# Mutating a nanobody against a Phytophthora DUF6818 protein

A glutamate projects from a helix of the target, a DUF6818 domain-containing protein from Phytophthora, and offers its carboxylate to the backbone and side chains of a nanobody loop. All structures and binding effects described here are computed rather than measured.

Target sequence: MVQRGRRAGYHNYSVNEQMLLCTVAAEVKPLGRNMWEEVALEYNSRRGRSWLERDYDSLRRKFRNLYGKTKPTGNNDGFPPKLRPIALAHEVQYAIEMKGGAHVA

Starting nanobody: QVQLVESGGGLVQAGGSLRLSCAASGSISSITESGWYRQAPGKERELVAAIFFISTINYADSVKGRFTISRDNAKNTVYLQMNSLKPEDTAVYYCNFNDLLLEIRAGGSFTYWGKGTPVTVSS

In silico complex, binder last:
């Protein structure tokens, strides 16, 4: 079993898991719990075979963690692999806000 | 399965303008990285302009203020507006698309490259 011996409450996201999360969130643009459940359905349908299944709350918390980090500055080669999920999370959050901000902006 | 077709290159006088187009045939995810690169004879291919993810745009320092990248997602097309052209802009220009969703799911690189369109800027 992959990840055998993981402690309860320790559910690290790999860079690829973070990228999938952000990609699905970009497609769904979730504005509430029901839409985060949609993110979870799509994430789990697309996850790698060895990846842990993730519920909507775990995915939402991880996304907020990524967005909470400083927005990275890219260079001519793009972003380092470790920073790509953080950069994408910032762009996704902006798109989510623009979707919801149709009532405000 | 996906093919990229560049157009808009050619010969132009210094100070002139060109607009390059790169259209993708086939299905591409709505979340892509796309850009324009160029290669002059005897030099390595270099980034000119890129759109990363949804809206982040980077330009090479040598083209900032003169070139503008844009994308029409409905047409799967990326553009490069090149103004105030200089002889040093002479190169073959290549477009690319990187399908991020396919790259993540398949665990590899899924970048599509165009064949290139030559641009010559005469003094």
């Amino acid at each position: 079993m992959v990840q055998r011996g993981r402690r309860a409450g320790y559910h690290n996201y790999s860079v690829n898991e973070q990228m999938l999360l952000c990609t699905v969130a970009a497609e769904v643009k979730p504005l509430g719990r029901n839409m985060w459940e949609e993110v979870a359905l799509e994430y789990n349908s697309r996850r790698g075979r060895s990846w842990l299944e993730r519920d909507y709350d775990s995915l939402r918390r991880k996304f907020r963690n990524l967005y909470g980090k400083t927005k990275p500055t890219g260079n001519n080669d793009g972003f380092p692999p470790k920073l790509r999920p953080i950069a994408l999370a910032h762009e996704v959050q902006y798109a989510i806000e623009m979707k919801g901000g149709a009532h405000v902006a | 399965q996906v093919q990229l077709v560049e157009s808009g290159g050619g010969l132009v006088q210094a100070g002139g303008s060109l607009r390059l187009s790169c259209a993708a045939s086939g299905s591409i995810s709505s979340i892509t990285e796309s850009g324009w690169y160029r290669q002059a004879p005897g030099k390595e291919r270099e980034l000119v302009a890129a759109i990363f993810f949804i809206s982040t745009i980077n330009y090479a320092d040598s083209v900032k203020g003169r070139f503008t990248i844009s994308r029409d997602n409905a047409k799967n097309t990326v553009y490069l507006q090149m103004n105030s052209l200089k002889p040093e802009d002479t190169a073959v220009y290549y477009c690319n698309f990187n399908d991020l969703l396919l790259e993540i799911r398949a665990g590899g690189s899924f970048t599509y490259w165009g064949k290139g369109t030559p641009v010559t800027v005469s003094s």

Numbering is sequential along each chain and follows no antibody scheme. The glutamate is target Glu91, which accepts hydrogen bonds from binder Ile54, Ser55 and Thr56 in CDR2. Beside them, binder Phe53 rests in a patch that includes target Phe79 and Leu88. Binder Glu33 in CDR1 pairs with target Arg84, while CDR3 meets target Met19, Leu20, Thr23 and Arg46. Each mutant is made from the running best, initially this nanobody, and compared with it.

1. The mutation p.Ile104Phe is predicted to impair binding. Binder Ile104 lies against target Met19 and Leu20, whereas the mutant cannot be placed reliably. Both side chains are hydrophobic, so the larger, rigid ring may simply fit poorly.

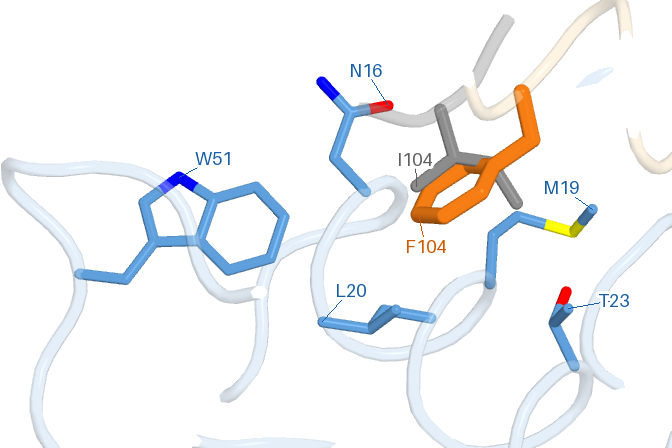
The p.Ile104Phe site, with the old side chain in gray, the new one in orange, and target residues including Met19, Leu20 and Trp51 in blue. Here and below, any dashes link polar atoms that lie close in one sampled model; the text goes by what most predictions agree on, which may be fewer bonds.

2. With p.Phe52Ile + p.Phe53Tyr, computed binding goes down. Binder Phe52 originally touches target Gly78, and binder Phe53 contacts target Met19, Phe79, Arg84, Leu88 and Glu91. The mutant has no dependable pose. Burying a tyrosine hydroxyl could be costly, but the two effects cannot be separated.

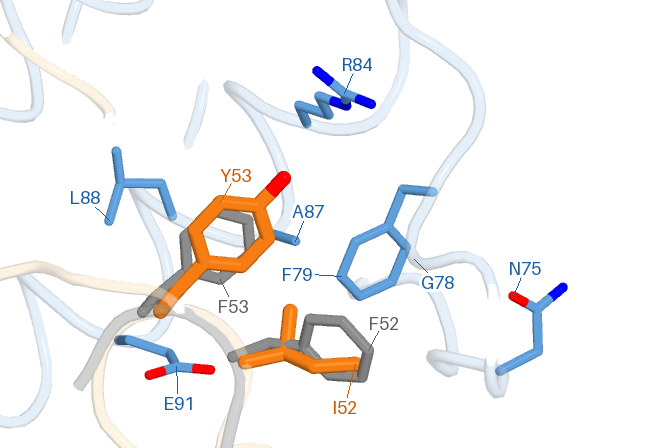
The mutations p.Phe52Ile + p.Phe53Tyr, with target Gly78, Phe79, Leu88 and Glu91.

3. The mutant p.Phe52Leu + p.Ile54Leu ranks worse. In the running best, binder Phe52 meets target Gly78, while binder Ile54 leans on target Glu91 and Val92 and bonds to Glu91 through its backbone. The leucines keep the loop hydrophobic but change its shape, and the resulting model is too uncertain to show which matters.

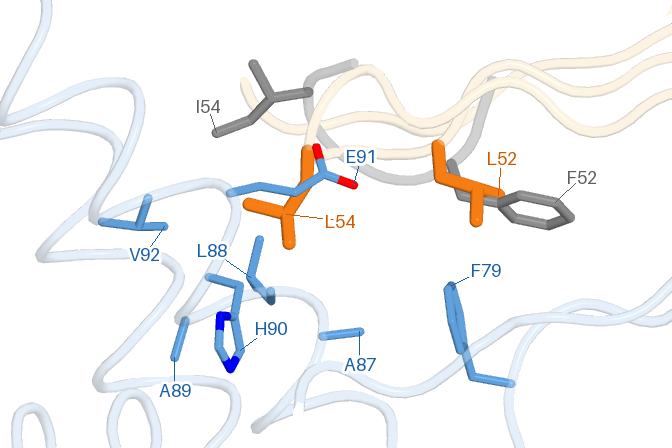
The p.Phe52Leu + p.Ile54Leu mutant laid onto the earlier pose, near target Phe79, Leu88, Glu91 and Val92.

4. On its own, p.Phe52Asn is expected to hurt. The ring that covers target Gly78 gives way to a small polar amide, and no convincing complex emerges. This suggests that binder position 52 needs a nonpolar surface.

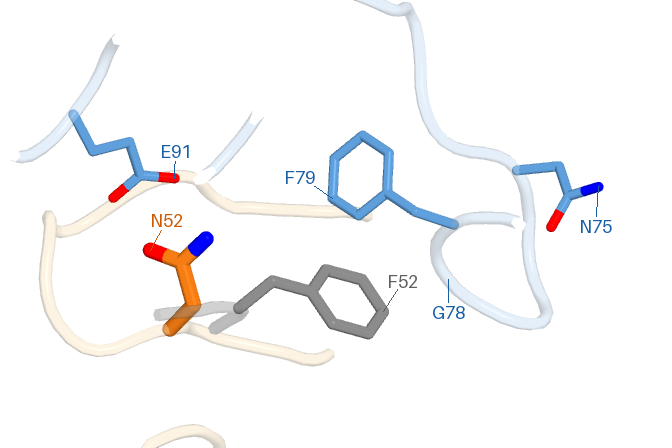
The p.Phe52Asn mutant laid onto the earlier pose, with target Asn75, Gly78, Phe79 and Glu91.

5. Predicted affinity falls with p.Glu33Asp + p.Ser55Ala + p.Thr56Asp + p.Asn98Ser. These mutations shorten the binder side chain paired with target Arg84 and remove the hydroxyls that bond to target Glu91; binder Asn98 has no lasting contact to lose. Binder Asp56 might also repel target Glu91, although the placement is uncertain and no single cause is isolated.

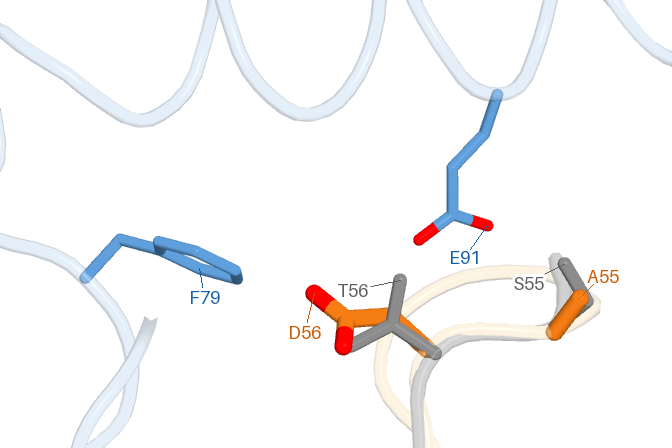
The mutations p.Ser55Ala + p.Thr56Asp laid onto the earlier pose, beside target Phe79 and Glu91.

6. The combination p.Phe52Leu + p.Ser55Arg + p.Leu102Phe + p.Ile104Pro is predicted to improve binding and becomes the running best. The pose shifts, and binder Leu52 lies against target Phe79, Ala87 and Leu88 instead of Gly78. Binder Arg55 keeps the backbone bond to target Glu91, replaces serine's hydrogen bond with a salt bridge and rests on target Tyr94, despite the like charge of target Lys71 nearby. Binder position 102, previously without a stable partner, now sets a ring against target Asn16, Met19 and Leu20 and bonds through its backbone to Thr23. Binder Pro104 gives up target Met19, keeps Leu20 and reaches Arg47 and Trp51. Broader packing and the new charge pair plausibly contribute, but the gain belongs to the set.

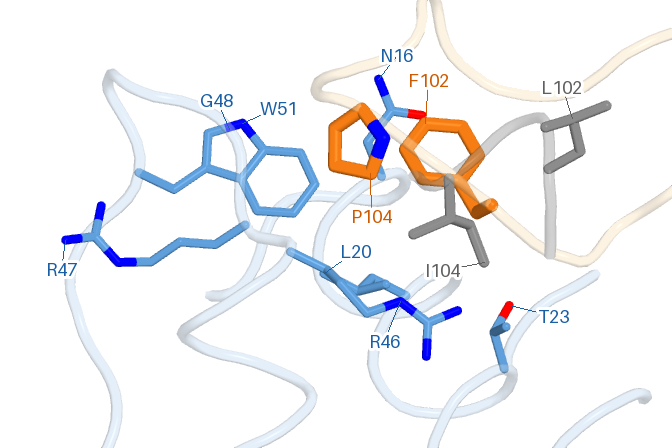
The mutations p.Leu102Phe + p.Ile104Pro, with the old binder laid onto the new pose, near target Asn16, Leu20, Arg47 and Trp51.

7. Computed binding goes down sharply with p.Ile54Leu + p.Arg55Gly + p.Phe102Leu + p.Glu103Asp. The original binder residues supply packing against target Tyr94, a salt bridge to Glu91, aromatic cover for Leu20 and a salt bridge to Arg46, respectively. With both loops altered and no trustworthy pose, the loss cannot be traced to one mutation.

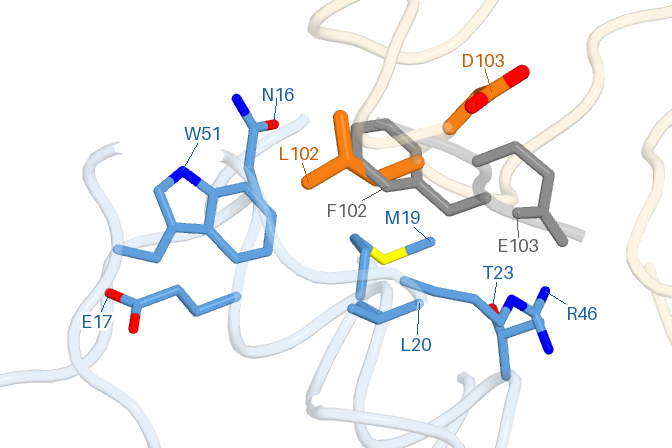
The mutations p.Phe102Leu + p.Glu103Asp, with target Asn16, Met19, Leu20 and Arg46.

8. The mutant p.Thr56Arg ranks worse. Binder Thr56 hydrogen-bonds to target Lys71 and Glu91 and touches Phe79. Arginine reaches the backbone of target Pro72, but abandons Glu91 and Phe79 and brings positive charge close to Lys71. Binder Ile54 also loses its backbone bond to the glutamate. A short hydroxyl side chain, able both to donate and to accept, seems better suited between opposite charges.

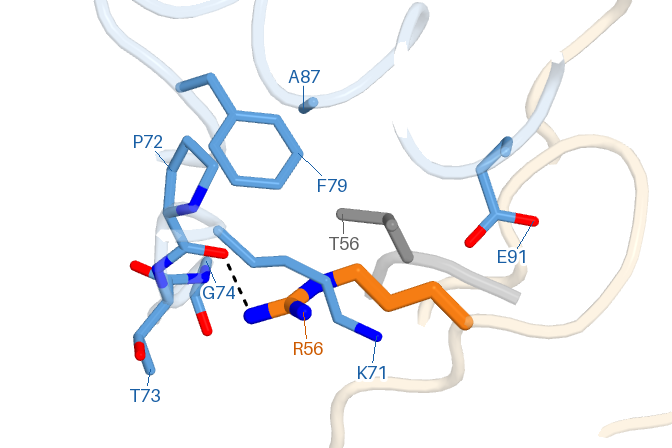
The p.Thr56Arg site, with target Lys71, Pro72, Phe79 and Glu91.

9. Predicted affinity falls steeply with p.Arg55Gly + p.Asn58Glu. Glycine removes the side chain that engages target Glu91 and Tyr94, while glutamate puts a charge where binder Asn58 touches target Phe79. Either could be harmful, and the mutant cannot be positioned with confidence.

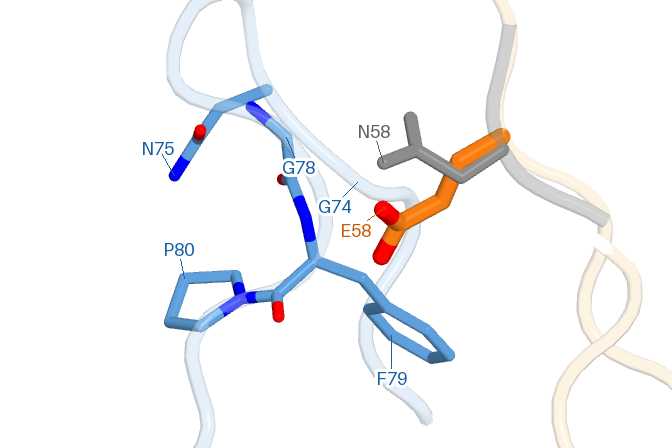
The p.Asn58Glu site, with the mutant laid onto the earlier pose, near target Gly74, Asn75 and Phe79.

10. The pair p.Glu33Ile + p.Asn58Arg is expected to help, and both mutations enter the running best. Binder position 33 trades its salt bridge with target Arg84 for packing against Phe79 and Arg84. Binder Arg58 retains contact with target Phe79, adds Gly74 and bonds to the backbone of Thr73. Binder Ala50 now meets target Phe79 too, while CDR3 loses contacts with target Thr23 and gains a backbone bond to Arg46. Enclosing the target's Phe79 ring may be worth more than the lost charge pair.

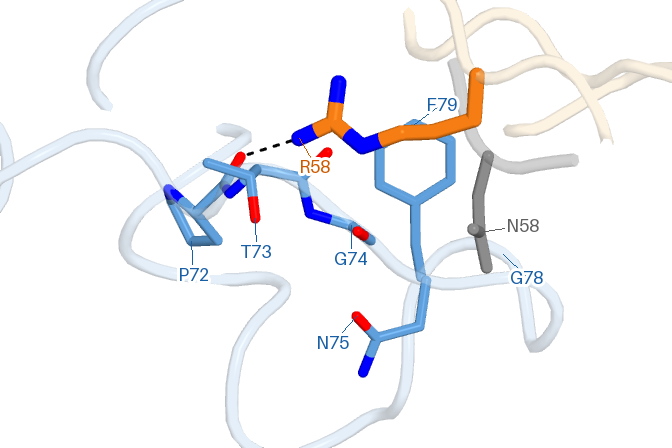
The p.Asn58Arg site, with target Thr73, Gly74 and Phe79.

11. The mutation p.Ile54Thr is predicted to impair binding greatly. Threonine keeps the backbone bond to target Glu91 and adds a side-chain bond, but loses isoleucine's packing against target Tyr94 and Ala95. Binder Phe53 also parts from target Val92. An extra hydrogen bond apparently cannot repay the loss of hydrophobic cover on this helix.

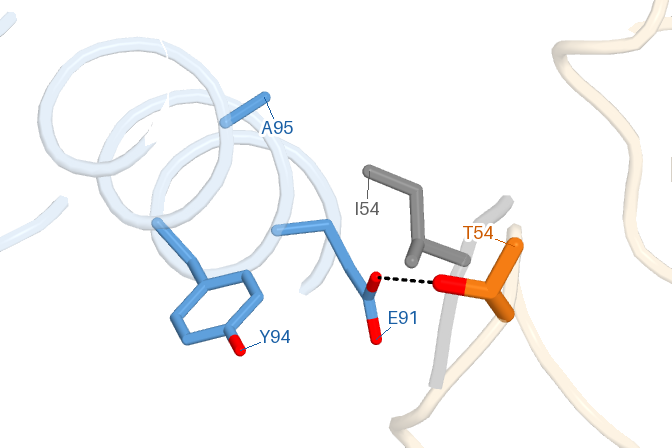
The p.Ile54Thr site, with target Glu91, Tyr94 and Ala95.

12. With p.Ile33Leu, computed binding goes down. Isoleucine touches target Phe79 and Arg84, whereas leucine reaches only Phe79, and binder Ala50 loses contact with that ring. The two side chains are isomers, so the position of the branch probably matters.

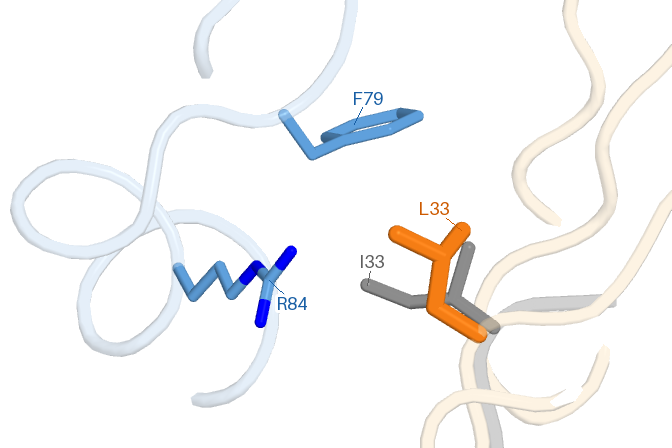
The p.Ile33Leu site, with target Phe79 and Arg84.

13. The reversion p.Arg58Asn leaves predicted affinity essentially unchanged, and the running best keeps arginine. Asparagine preserves packing against target Gly74 and Phe79, and bonds to the backbone of Gly74 and Asn75 instead of Thr73. Since either residue serves, the gain in mutant 10 appears to come mainly from p.Glu33Ile.

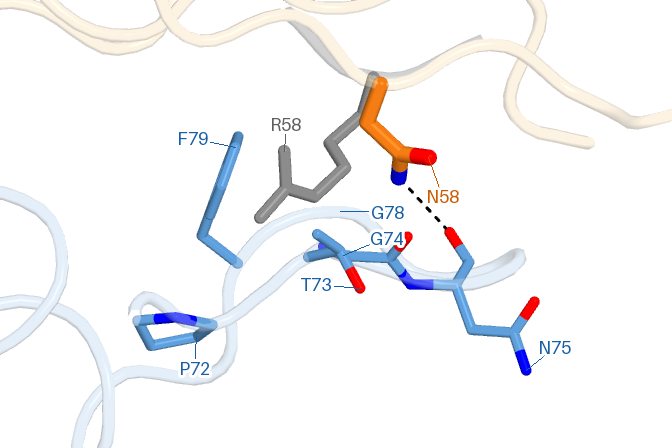
The p.Arg58Asn site, with target Thr73, Gly74, Asn75 and Phe79.

14. The mutant p.Leu52Phe + p.Arg58Asn + p.Phe102Leu + p.Pro104Ile ranks worse. Binder Phe52 and Asn58 still meet the region around target Phe79. In CDR3, however, binder Leu102 makes no stable contact where phenylalanine spans target Asn16, Met19, Leu20 and Trp51. Binder Ile104 sits on target Met19 and Leu20, releasing Arg47, Gly48 and Trp51. Reduced CDR3 packing is a likely explanation, though it is not tested separately.

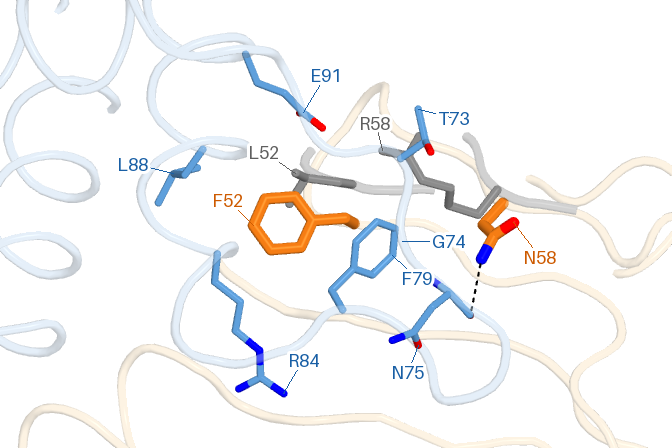
The mutations p.Leu52Phe + p.Arg58Asn, with target Gly74, Asn75, Phe79 and Leu88.

15. Alone, p.Arg55Gly is expected to hurt severely. Glycine can neither form arginine's salt bridge with target Glu91 nor match its packing against Tyr94, and no reliable pose remains. Added flexibility may also loosen the backbone that grips the glutamate. This mutation could account for much of the loss in mutants 7 and 9.

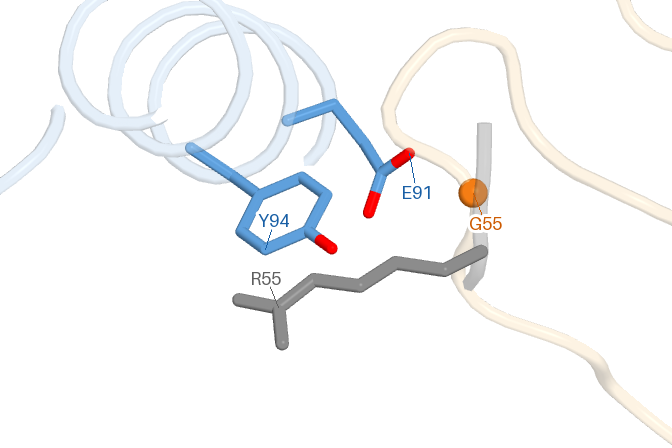
The p.Arg55Gly mutant laid onto the earlier pose, beside target Glu91 and Tyr94.

16. Predicted affinity rises with p.Asn98Glu, which joins the running best. Binder Asn98 in CDR3 only grazes target Arg84, whereas the longer, charged glutamate forms a salt bridge with it, although binder Leu100 loses its contact there. The likely benefit is that the target arginine regains an acidic partner while binder Ile33 keeps its packing.

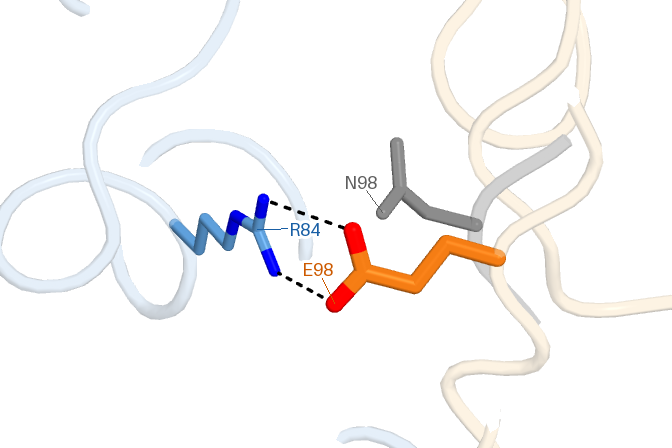
The p.Asn98Glu site, with target Arg84.

Mutant 16 is the overall best. It carries p.Glu33Ile + p.Phe52Leu + p.Ser55Arg + p.Asn58Arg + p.Asn98Glu + p.Leu102Phe + p.Ile104Pro, ranks far better than the starting nanobody and has a confidently predicted interface.

Final nanobody: QVQLVESGGGLVQAGGSLRLSCAASGSISSITISGWYRQAPGKERELVAAILFIRTIRYADSVKGRFTISRDNAKNTVYLQMNSLKPEDTAVYYCNFEDLLFEPRAGGSFTYWGKGTPVTVSS

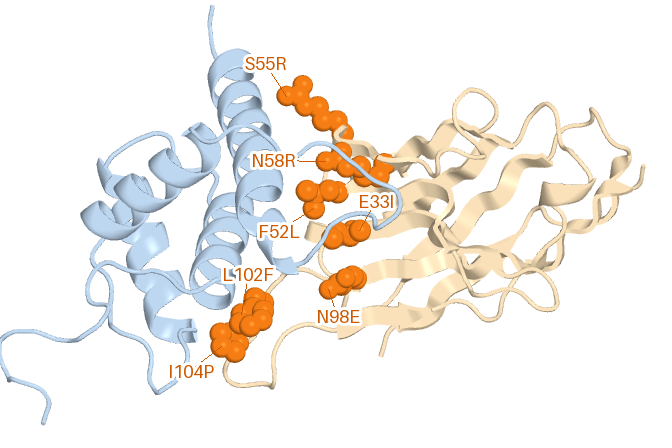
The final complex, with the target in pale blue, the binder in pale orange and side chains that differ from the start as orange spheres.

The predictions favor a binder whose CDR2 holds target Glu91 through the backbone of positions 54 to 56. Binder position 54 needs a hydrophobic side chain such as isoleucine to cover target Tyr94 and Ala95. Arginine suits binder position 55, where it pairs with the glutamate, and threonine suits position 56, where it bridges target Lys71 and Glu91. Around this core, binder Ile33, Leu52 and Phe53 cover the nonpolar surface of target Phe79, Leu88 and Val92, while binder position 58 accepts arginine or asparagine.

In CDR3, the favored design pairs binder Glu98 and Glu103 with target Arg84 and Arg46, and lays binder Phe102 and Pro104 over target Leu20 and Trp51, though those last two are supported only in combination with other mutations. In the backgrounds tested, the predictions argue against giving the binder leucine at 33, asparagine at 52, arginine at 56 or phenylalanine at 104, and most strongly against threonine at 54 or glycine at 55.